Target, a carbohydrate kinase FGGY C-terminal domain-containing protein from Paenibacillus sp. N3.4: MSLEWFKENFLGDYTYSQINVELQKKTIPNELIFLPYITGVNAPDYHADANGVFYGIKMKHDKFDLTLAIMEGVVHLLKKNMMCLEEIGVKAEMIISTGGGARSELWSQMKSDITAYIVAIPENEEAACLGAAMIGAVSEGLFASYEDAVQQCVVIKQKFIPRHPDRYQKKHKLFNRLFDQILPVYDYDAGNEILLKTGE
Starting binder, a nanobody, numbered sequentially from its first residue: QVQLVESGGGLVQPGGRLRLSCAASGFPIFVHVSQWYRQSPGTERELVAAIFVFIGATDYGDSVKGRFTISRDNAKTTVYLEMNSLKPEDTATYYCSAFLFFFLYWGRGTQVTVSS

Backbone model:
């Protein structure tokens, strides 16, 4: 995961709690954009996260500015994926958020502000993982019985709703443009990688 | 050409009530989350109320819970904010917002003034 990789390699002396304190000192959003690496078949290619791109680095930026950019960039990608699901008819308004990122109120609020969804933090994260997938698909009515079972199994500790959606609107548009423009570069680089392996 | 137009603001005494409306021109666009925000001079916009269409949920800012009610008409062309037991602290410009597909739209705002 891009943030865990970044923490281990660049924030090693800081706990997540200490990182959160430093992030609260920053103006949000900042100017930096992080593009997660994306190919059509990327979930099995875990090390593909290492091919991320930072756009707009300036001399004034420090490691916490990069941290914010990673957090925000992951959420912009989440929004793009949700827009694709909505285009094929999936209707959802809630995200079940788990893991280390779910403990960050800043990141959870950012997720809600960018996606326009309720971000729900479950009381028991391990039991909620299967339920999260079912909730995301339930809006079509195909999983009415799963919806009832998930409500019984998923106890929600905390909810975030959109509060500052306009903070991210312009930046999401720029993210989408950069995202589209980088795809041909990845394709070119993948083709050159094949040629370099065979010709070198 | 999607435009959101708020109406129903005005001057009211403490303890009074108002009903704000937010109407969309063009077509029924209140098909996802819709919200009311307010802003006093020198402050950032703050959330007042939200209505979620698919899960049928509403939510409110802490300072307005029990006093304000958000609703939407069946034709999905208008979102309402019923404001009861108004306080001087509720004085602000009120804005409605809606997501249409993947875009956030804002209204121009309507002024609510609560003064004795």
């Amino acid at each position: 995961m891009s943030l865990e990789w970044f923490k281990e390699n660049f924030l090693g002396d800081y706990t997540y709690s200490q990182i959160n304190v430093e992030l609260q000192k920053k103006t949000i959003p900042n100017e930096l954009i992080f593009l997660p690496y994306i190919t059509g078949v990327n979930a099995p290619d875990y090390h593909a996260d290492a091919n991320g791109v930072f756009y707009g680095i300036k001399m004034k930026h420090d490691k916490f500015d990069l941290t914010l950019a990673i957090m925000e960039g992951v959420v912009h990608l989440l929004k793009k994926n949700m827009m694709c699901l909505e285009e094929i008819g999936v209707k959802a308004e809630m995200i079940i958020s788990t893991g280390g990122g779910a403990r960050s109120e800043l990141w959870s609020q950012m997720k809600s502000d960018i996606t326009a969804y309720i971000v729900a933090i479950p009381e028991n994260e391990e039991a909620a993982c299967l339920g999260a997938a079912m909730i995301g698909a339930v809006s079509e009515g195909l999983f009415a019985s799963y919806e009832d079972a998930v409500q019984q199994c998923v106890v929600i500790k905390q909810k975030f709703i959109p509060r500052h959606p306009d903070r991210y609107q312009k930046k999401h548009k720029l993210f989408n443009r950069l995202f589209d423009q980088i795809l041909p570069v990845y394709d070119y680089d993948a083709g050159n990688e094949i040629l370099l392996k065979t010709g070198e | 050409q999607v435009q959101l137009v708020e109406s129903g603001g005005g001057l009211v005494q403490p303890g009074g009530r108002l009903r704000l409306s937010c109407a969309a021109s063009g077509f029924p666009i209140f098909v996802h989350v819709s919200q009311w925000y307010r802003q006093s001079p020198g402050t950032e916009r703050e959330l007042v109320a939200a209505i979620f269409v698919f899960i049928g949920a509403t939510d409110y800012g802490d300072s307005v819970k029990g006093r304000f009610t958000i609703s939407r008409d069946n034709a999905k062309t208008t979102v309402y904010l019923e404001m009861n037991s108004l306080k001087p602290e509720d004085t602000a410009t009120y804005y409605c917002s809606a997501f249409l597909f993947f875009f956030l739209y804002w209204g121009r705002g309507t002024q609510v003034t609560v003064s004795s």

Every structure and every binding outcome described here was computed, not measured in a laboratory.

## Variant 1: I55P, F101L, L104M

The starting design was the first incumbent. This variant changed I to P at position 55 in CDR2, and F to L at 101 and L to M at 104 in CDR3. The old I55 made a backbone hydrogen bond to the target's E93 and packed against its I118. F101 had no steady partner, while L104 lay against P165, D166 and Q169 and bonded to Q169 through its backbone.

With these three substitutions, the binder's engagement with the target was predicted to be impaired, so the incumbent stayed. The model gave no reliable placement for the new side chains. Proline stiffens a backbone, which may have disturbed the bond at E93, but the three changes could not be separated.

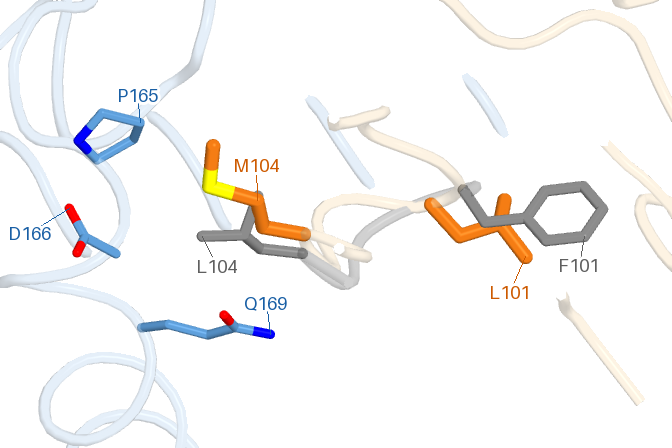
Close-up of L104M and F101L beside target residues P165, D166 and Q169, with the old side chains in gray, the new ones in orange and the target's residues in blue. The close-ups each come from a single predicted structure, whose polar contacts are dashed; the description keeps to bonds found in a majority of the models.

## Variant 2: D59Y, F99N, F102W

Next came D to Y at position 59 in CDR2, with F to N at 99 and F to W at 102 in CDR3. In the incumbent, D59 sat against the target's I161, F99 against A116 and P165, and F102 against M83 and E86 on a helix.

Relative to the incumbent, the affinity of this binder for the target was predicted to be lowered, and nothing was carried forward. The new contacts could not be modelled with confidence. Polar asparagine was probably a poor match for the nonpolar A116 and P165, though the other two substitutions may have contributed.

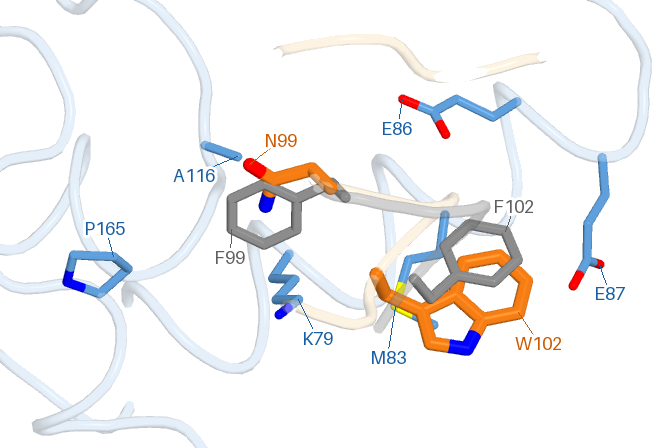
Close-up of F102W and F99N, laid onto the earlier design's pose, near target residues K79, M83, E86, E87, A116 and P165.

## Variant 3: F52L, L104D

Here F became L at position 52 in CDR2, and L became D at 104 in CDR3. F52 had packed against the target's E93, I118 and I161. L104 had its contacts with P165, D166 and Q169, plus the backbone bond to Q169.

The F52L, L104D variant's affinity probably sank below the incumbent's, and the incumbent was kept. No dependable set of new contacts emerged. An aspartate at 104 would have brought negative charge to the neighborhood of the target's D166, a likely handicap, but F52L was changed at the same time.

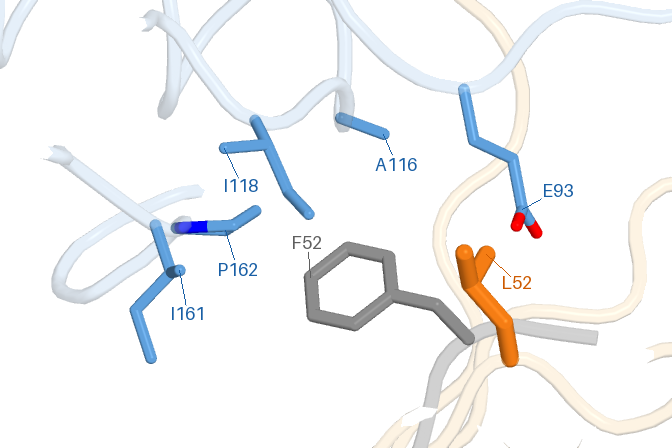
Close-up of F52L, laid onto the earlier design's pose, with target residues E93, A116, I118, I161 and P162.

## Variant 4: F52P, F101Y

This variant put P in place of F at position 52 and Y in place of F at 101. F52 still held its spot against the target's E93, I118 and I161, and F101 still lacked a steady partner.

With F52P and F101Y on board, engagement with the target was expected to be impaired. The incumbent remained in place, and the variant's own contacts were too uncertain to read. Proline is smaller than phenylalanine and has no aromatic ring, so it may have covered the two isoleucines less well.

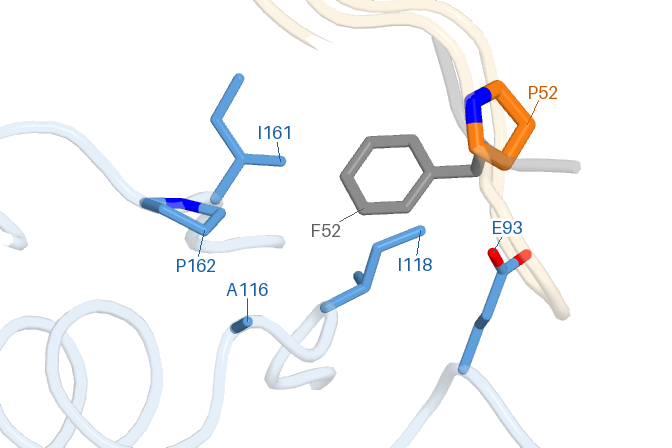
Close-up of F52P, laid onto the earlier design's pose, facing target residues E93, A116, I118, I161 and P162.

## Variant 5: Q35V, F54N

Q was changed to V at position 35 in CDR1, and F to N at 54 in CDR2. The side chain of Q35 had hydrogen-bonded to the backbone of the target's P162. F54 had packed against K91 and E93, with a backbone hydrogen bond to E93 as well.

Against the incumbent, this binder's affinity for the target was predicted to be lowered, so neither substitution was retained. The model offered no trustworthy view of the altered site. Valine's side chain cannot form a hydrogen bond, so the link to P162 was probably lost, though F54N could equally have mattered.

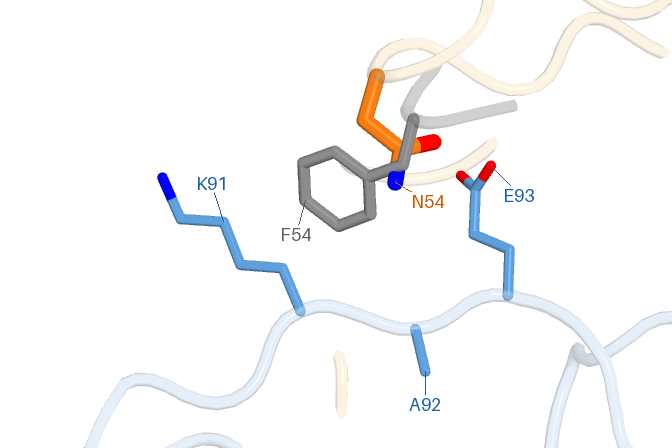
Close-up of F54N, laid onto the earlier design's pose, by target residues K91, A92 and E93.

## Variant 6: H32G, Q35L, F101V

Two CDR1 positions changed, H to G at 32 and Q to L at 35, along with F to V at 101 in CDR3. H32 had only grazed the target's E86 and E93, Q35 had its bond to the backbone of P162, and F101 had no steady contact.

The H32G, Q35L, F101V variant's affinity probably fell below the incumbent's, and the incumbent carried on unchanged. Its new contacts were left unresolved. Leucine, like valine, has no polar group in its side chain with which to replace Q35's bond, which may be part of the explanation.

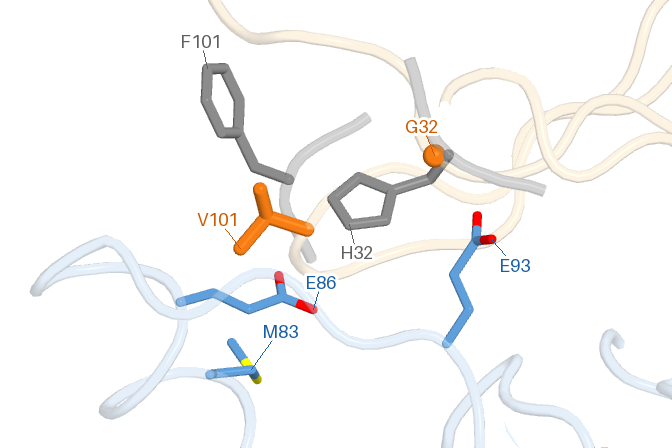
Close-up of H32G and F101V, laid onto the earlier design's pose, near target residues M83, E86 and E93.

## Variant 7: F54L, L104I

Both substitutions swapped one hydrophobic residue for another: F to L at position 54, and L to I at 104. F54 had touched the target's K91 and E93, and L104 had touched P165, D166 and Q169. Each also made a backbone hydrogen bond, to E93 and Q169 respectively.

Once the binder took on F54L and L104I, its hold on the target was predicted to be impaired, and the incumbent stood. With no confident picture of the new contacts, the cause stayed open. Both replacements were still greasy, so a simple loss of hydrophobic character does not account for the result.

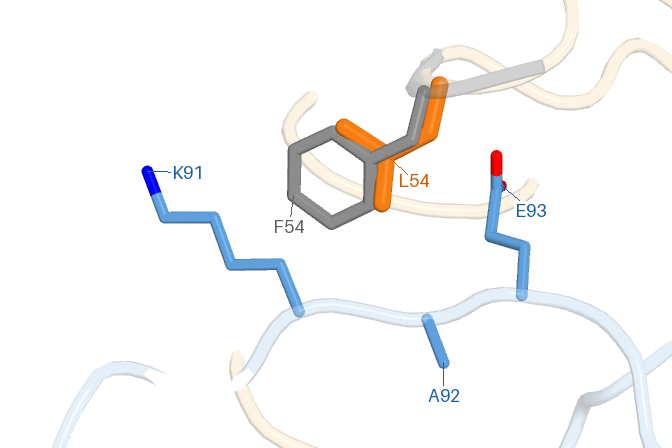
Close-up of F54L with target residues K91, A92 and E93.

## Variant 8: Q35I, F52L

Q became I at position 35, and F became L at 52. The first had bonded to the backbone of the target's P162; the second had packed against E93, I118 and I161.

Set beside the incumbent, this binder had a lower predicted affinity for the target, and both substitutions were dropped. Once more the altered contacts could not be placed reliably. Isoleucine cannot make the hydrogen bond that glutamine made, which may have hurt, but the pairing with F52L prevents a firm assignment.

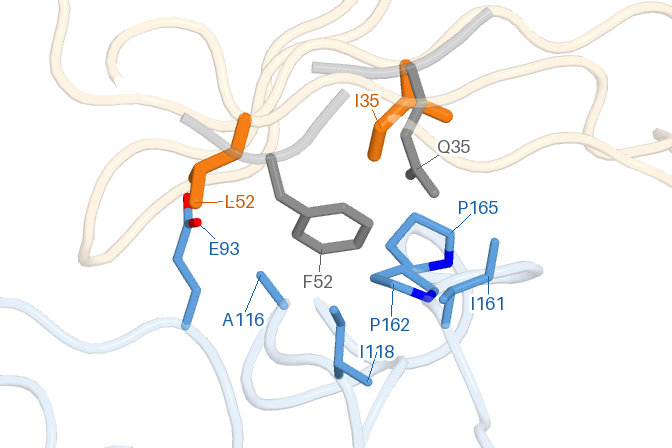
Close-up of F52L and Q35I, laid onto the earlier design's pose, around target residues E93, A116, I118, I161, P162 and P165.

## Variant 9: F30R, I55L

F was changed to R at position 30 in CDR1, and I to L at 55 in CDR2. F30 had no steady target contact. I55 had its backbone bond to the target's E93 and packed against I118.

The F30R, I55L variant's affinity probably rose far above the incumbent's, and both substitutions were carried forward in a new incumbent. R30 formed a salt bridge with the target's E86. L55 kept the backbone bond to E93 and packed against that residue instead of I118. Elsewhere, F101 gained contact with E86, while E44 lost its salt bridge with R167. Opposite charges at R30 and E86 offer a likely reason, though I55L's share is unknown.

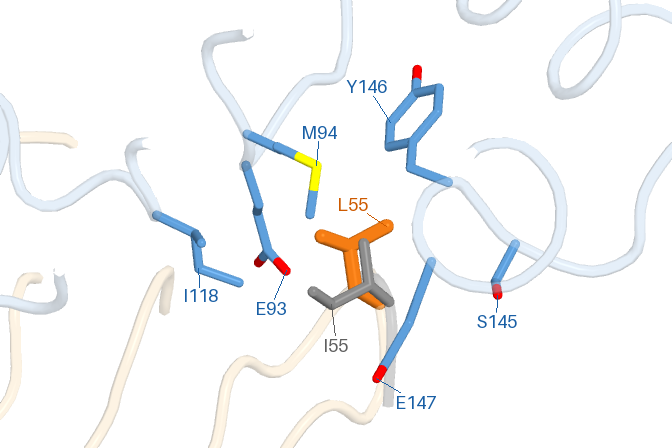
Close-up of I55L among target residues E93, M94, I118, S145, Y146 and E147.

## Variant 10: F102R, F103G, L104T

Three neighbors in CDR3 changed: F to R at position 102, F to G at 103 and L to T at 104. In the new incumbent, F102 packed against the target's K79, M82, M83, E86 and Y117. F103 had no steady contact, and L104 lay against P165, D166 and Q169.

With this trio in place, the binder's engagement was predicted to be impaired, so the incumbent kept its sequence. R102 found no steady partner, and G103 only brushed Q169. T104 hydrogen-bonded to Q169 and to the backbone of P165, and F101 and F99 picked up contacts with K79 and P162. Losing F102's broad hydrophobic contact probably outweighed these gains.

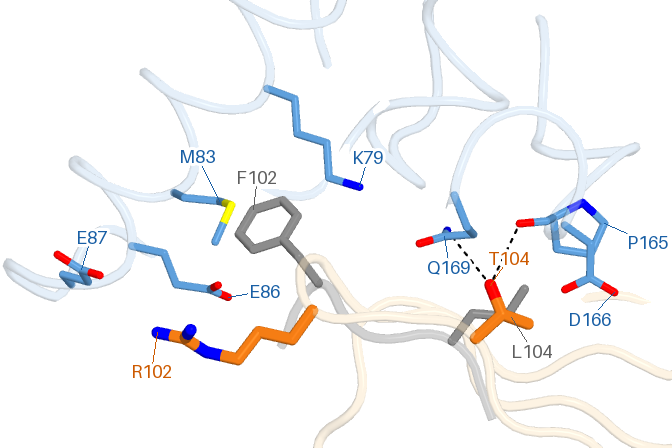
Close-up of F102R and L104T beside target residues K79, M83, E86, E87, P165, D166 and Q169.

## Variant 11: F54R, F101L, F102R

This variant changed F to R at position 54 in CDR2, F to L at 101 and F to R at 102. F54 had packed against the target's K91 and E93 and made a backbone bond to E93. F101 had packed against M83 and E86, and F102 against K79, M82, M83, E86 and Y117.

Compared with the incumbent, this binder's affinity for the target was predicted to be raised, and all three substitutions were carried forward. R54 formed a salt bridge with E93, despite sitting near the like-charged K91. R102 paired with E86 and E87 and bonded to the backbone of M83. L101 packed among M82, M83, T115 and Y117, with a backbone bond to K79. E44 regained its salt bridge with R167, while L55 lost its backbone bond to E93. The new arginines' attraction to acidic residues probably helped, though no single substitution was isolated.

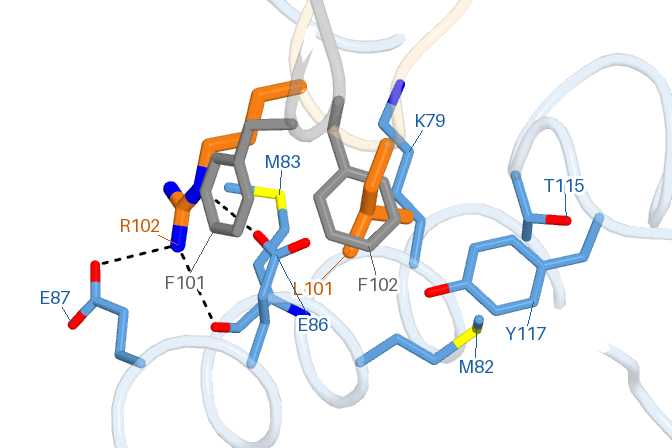
Close-up of F102R and F101L with target residues K79, M82, M83, E86, E87, T115 and Y117.

## Variant 12: F52T, L104T

T replaced F at position 52 and L at 104. In the current incumbent, F52 packed against the target's I118, I161 and P162, and L104 against P165, D166 and Q169.

The F52T, L104T variant's affinity probably sank far below the incumbent's, and the incumbent held. T52 touched only I118, and T104 kept only a hydrogen bond to Q169. New salt bridges joined R54 to E147 and D59 to R163, and V33 reached P162, but E44 lost its bridge to R167 and L47 its contact with I161. Threonine is smaller and more polar than either original residue, so lost hydrophobic cover is a likely reason.

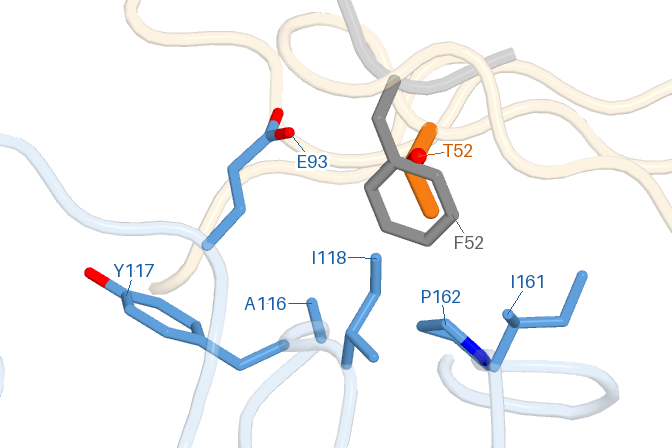
Close-up of F52T near target residues E93, A116, Y117, I118, I161 and P162.

## Variant 13: V33L, F52T, A57V

V became L at position 33 in CDR1, while F became T at 52 and A became V at 57 in CDR2. V33 had only skimmed the target's A116, F52 had packed against I118, I161 and P162, and A57 had no steady contact.

Adopting V33L, F52T and A57V was predicted to leave the binder's engagement severely impaired, and none was kept. L33 did reach I161 and P162, and V57 reached I118, but T52 retained only I118. H32 lost its packing on A116, and E44 its salt bridge with R167. The added hydrophobic contacts apparently did not make up for what was lost.

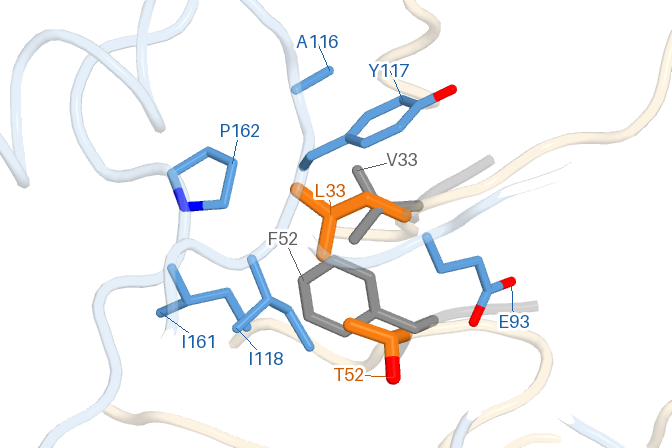
Close-up of F52T and V33L around target residues E93, A116, Y117, I118, I161 and P162.

## Variant 14: F52T, F99N, L104T

This combination set T at positions 52 and 104 and N at 99. F99 had packed against the target's D113, A116, P162 and P165. F52 had covered I118, I161 and P162, and L104 had covered P165, D166 and Q169.

Relative to the incumbent, the affinity of this binder was predicted to be far lower, leaving the incumbent untouched. The model did not settle on a reliable arrangement. Three hydrophobic side chains had given way to more polar ones against a largely nonpolar part of the target, which probably weakened the fit.

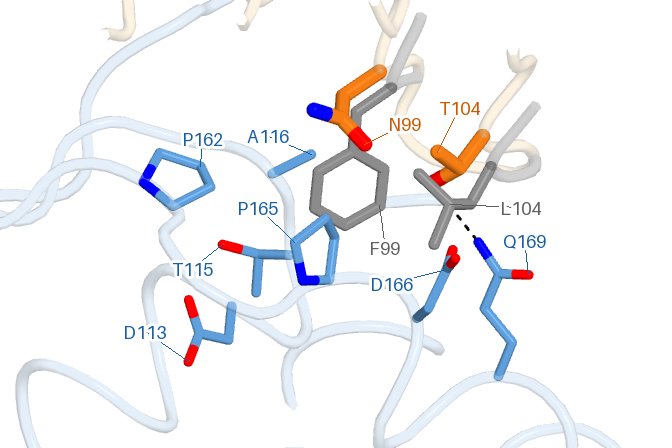
Close-up of F99N and L104T by target residues D113, T115, A116, P162, P165, D166 and Q169.

## Variant 15: V33L, F52T, L104T

L went in at position 33, with T at both 52 and 104. V33 had made slight contact with the target's A116, F52 had packed against I118, I161 and P162, and L104 against P165, D166 and Q169.

The V33L, F52T, L104T variant's affinity probably dropped far below the incumbent's, which therefore remained. Its new contacts could not be read with confidence. The loss of hydrophobic bulk at 52 and 104 may again have counted, with V33L's part unresolved.

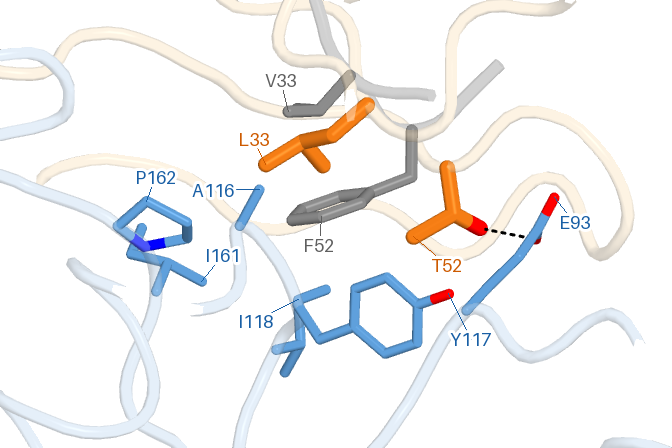
Close-up of F52T and V33L facing target residues E93, A116, Y117, I118, I161 and P162.

## The overall best

The best design was the one set by F54R, F101L and F102R on top of F30R and I55L. Its affinity was predicted to be far above the starting design's, with moderate confidence in the modelled interface.

Final binder: QVQLVESGGGLVQPGGRLRLSCAASGFPIRVHVSQWYRQSPGTERELVAAIFVRLGATDYGDSVKGRFTISRDNAKTTVYLEMNSLKPEDTATYYCSAFLLRFLYWGRGTQVTVSS

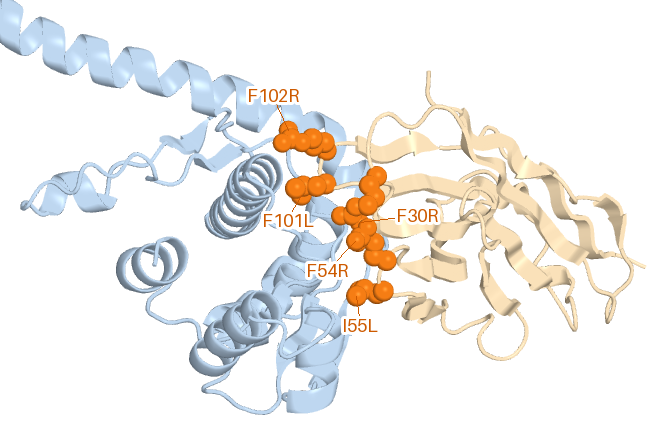
The whole final complex, with the target in pale blue, the binder in pale orange and the side chains that differ from the start shown as orange spheres.

## What this target wants from a binder

The predictions favor a hydrophobic core ringed by well-placed positive charge. F52 sat over the target's I118, I161 and P162, and F99 and L104 lay along the stretch around A116, P162 and P165. Every replacement tried at these three positions came out worse, including leucine at 52 and isoleucine or methionine at 104. Each was tested alongside other changes, so the case for keeping the originals is suggestive, not proven.

At position 35, the predictions favor glutamine, whose side chain bonded to the backbone of P162. Valine, leucine and isoleucine all accompanied losses there, again in company.

Arginine suited the acidic residues around the core. R54 paired with E93, and R102 with E86 and E87. R102 also appeared in a losing variant, where it found no partner, so its surroundings seem to matter. R30 arrived with a large predicted gain, but its salt bridge with E86 was absent from the final interface, leaving its lasting role unclear.

Leucine at 101 appeared in both a losing and a winning variant, so it too seems to depend on its neighbors. At 55, leucine came with a gain and proline with a loss. The predictions advise against small or polar replacements in the hydrophobic core, and against adding negative charge near D166.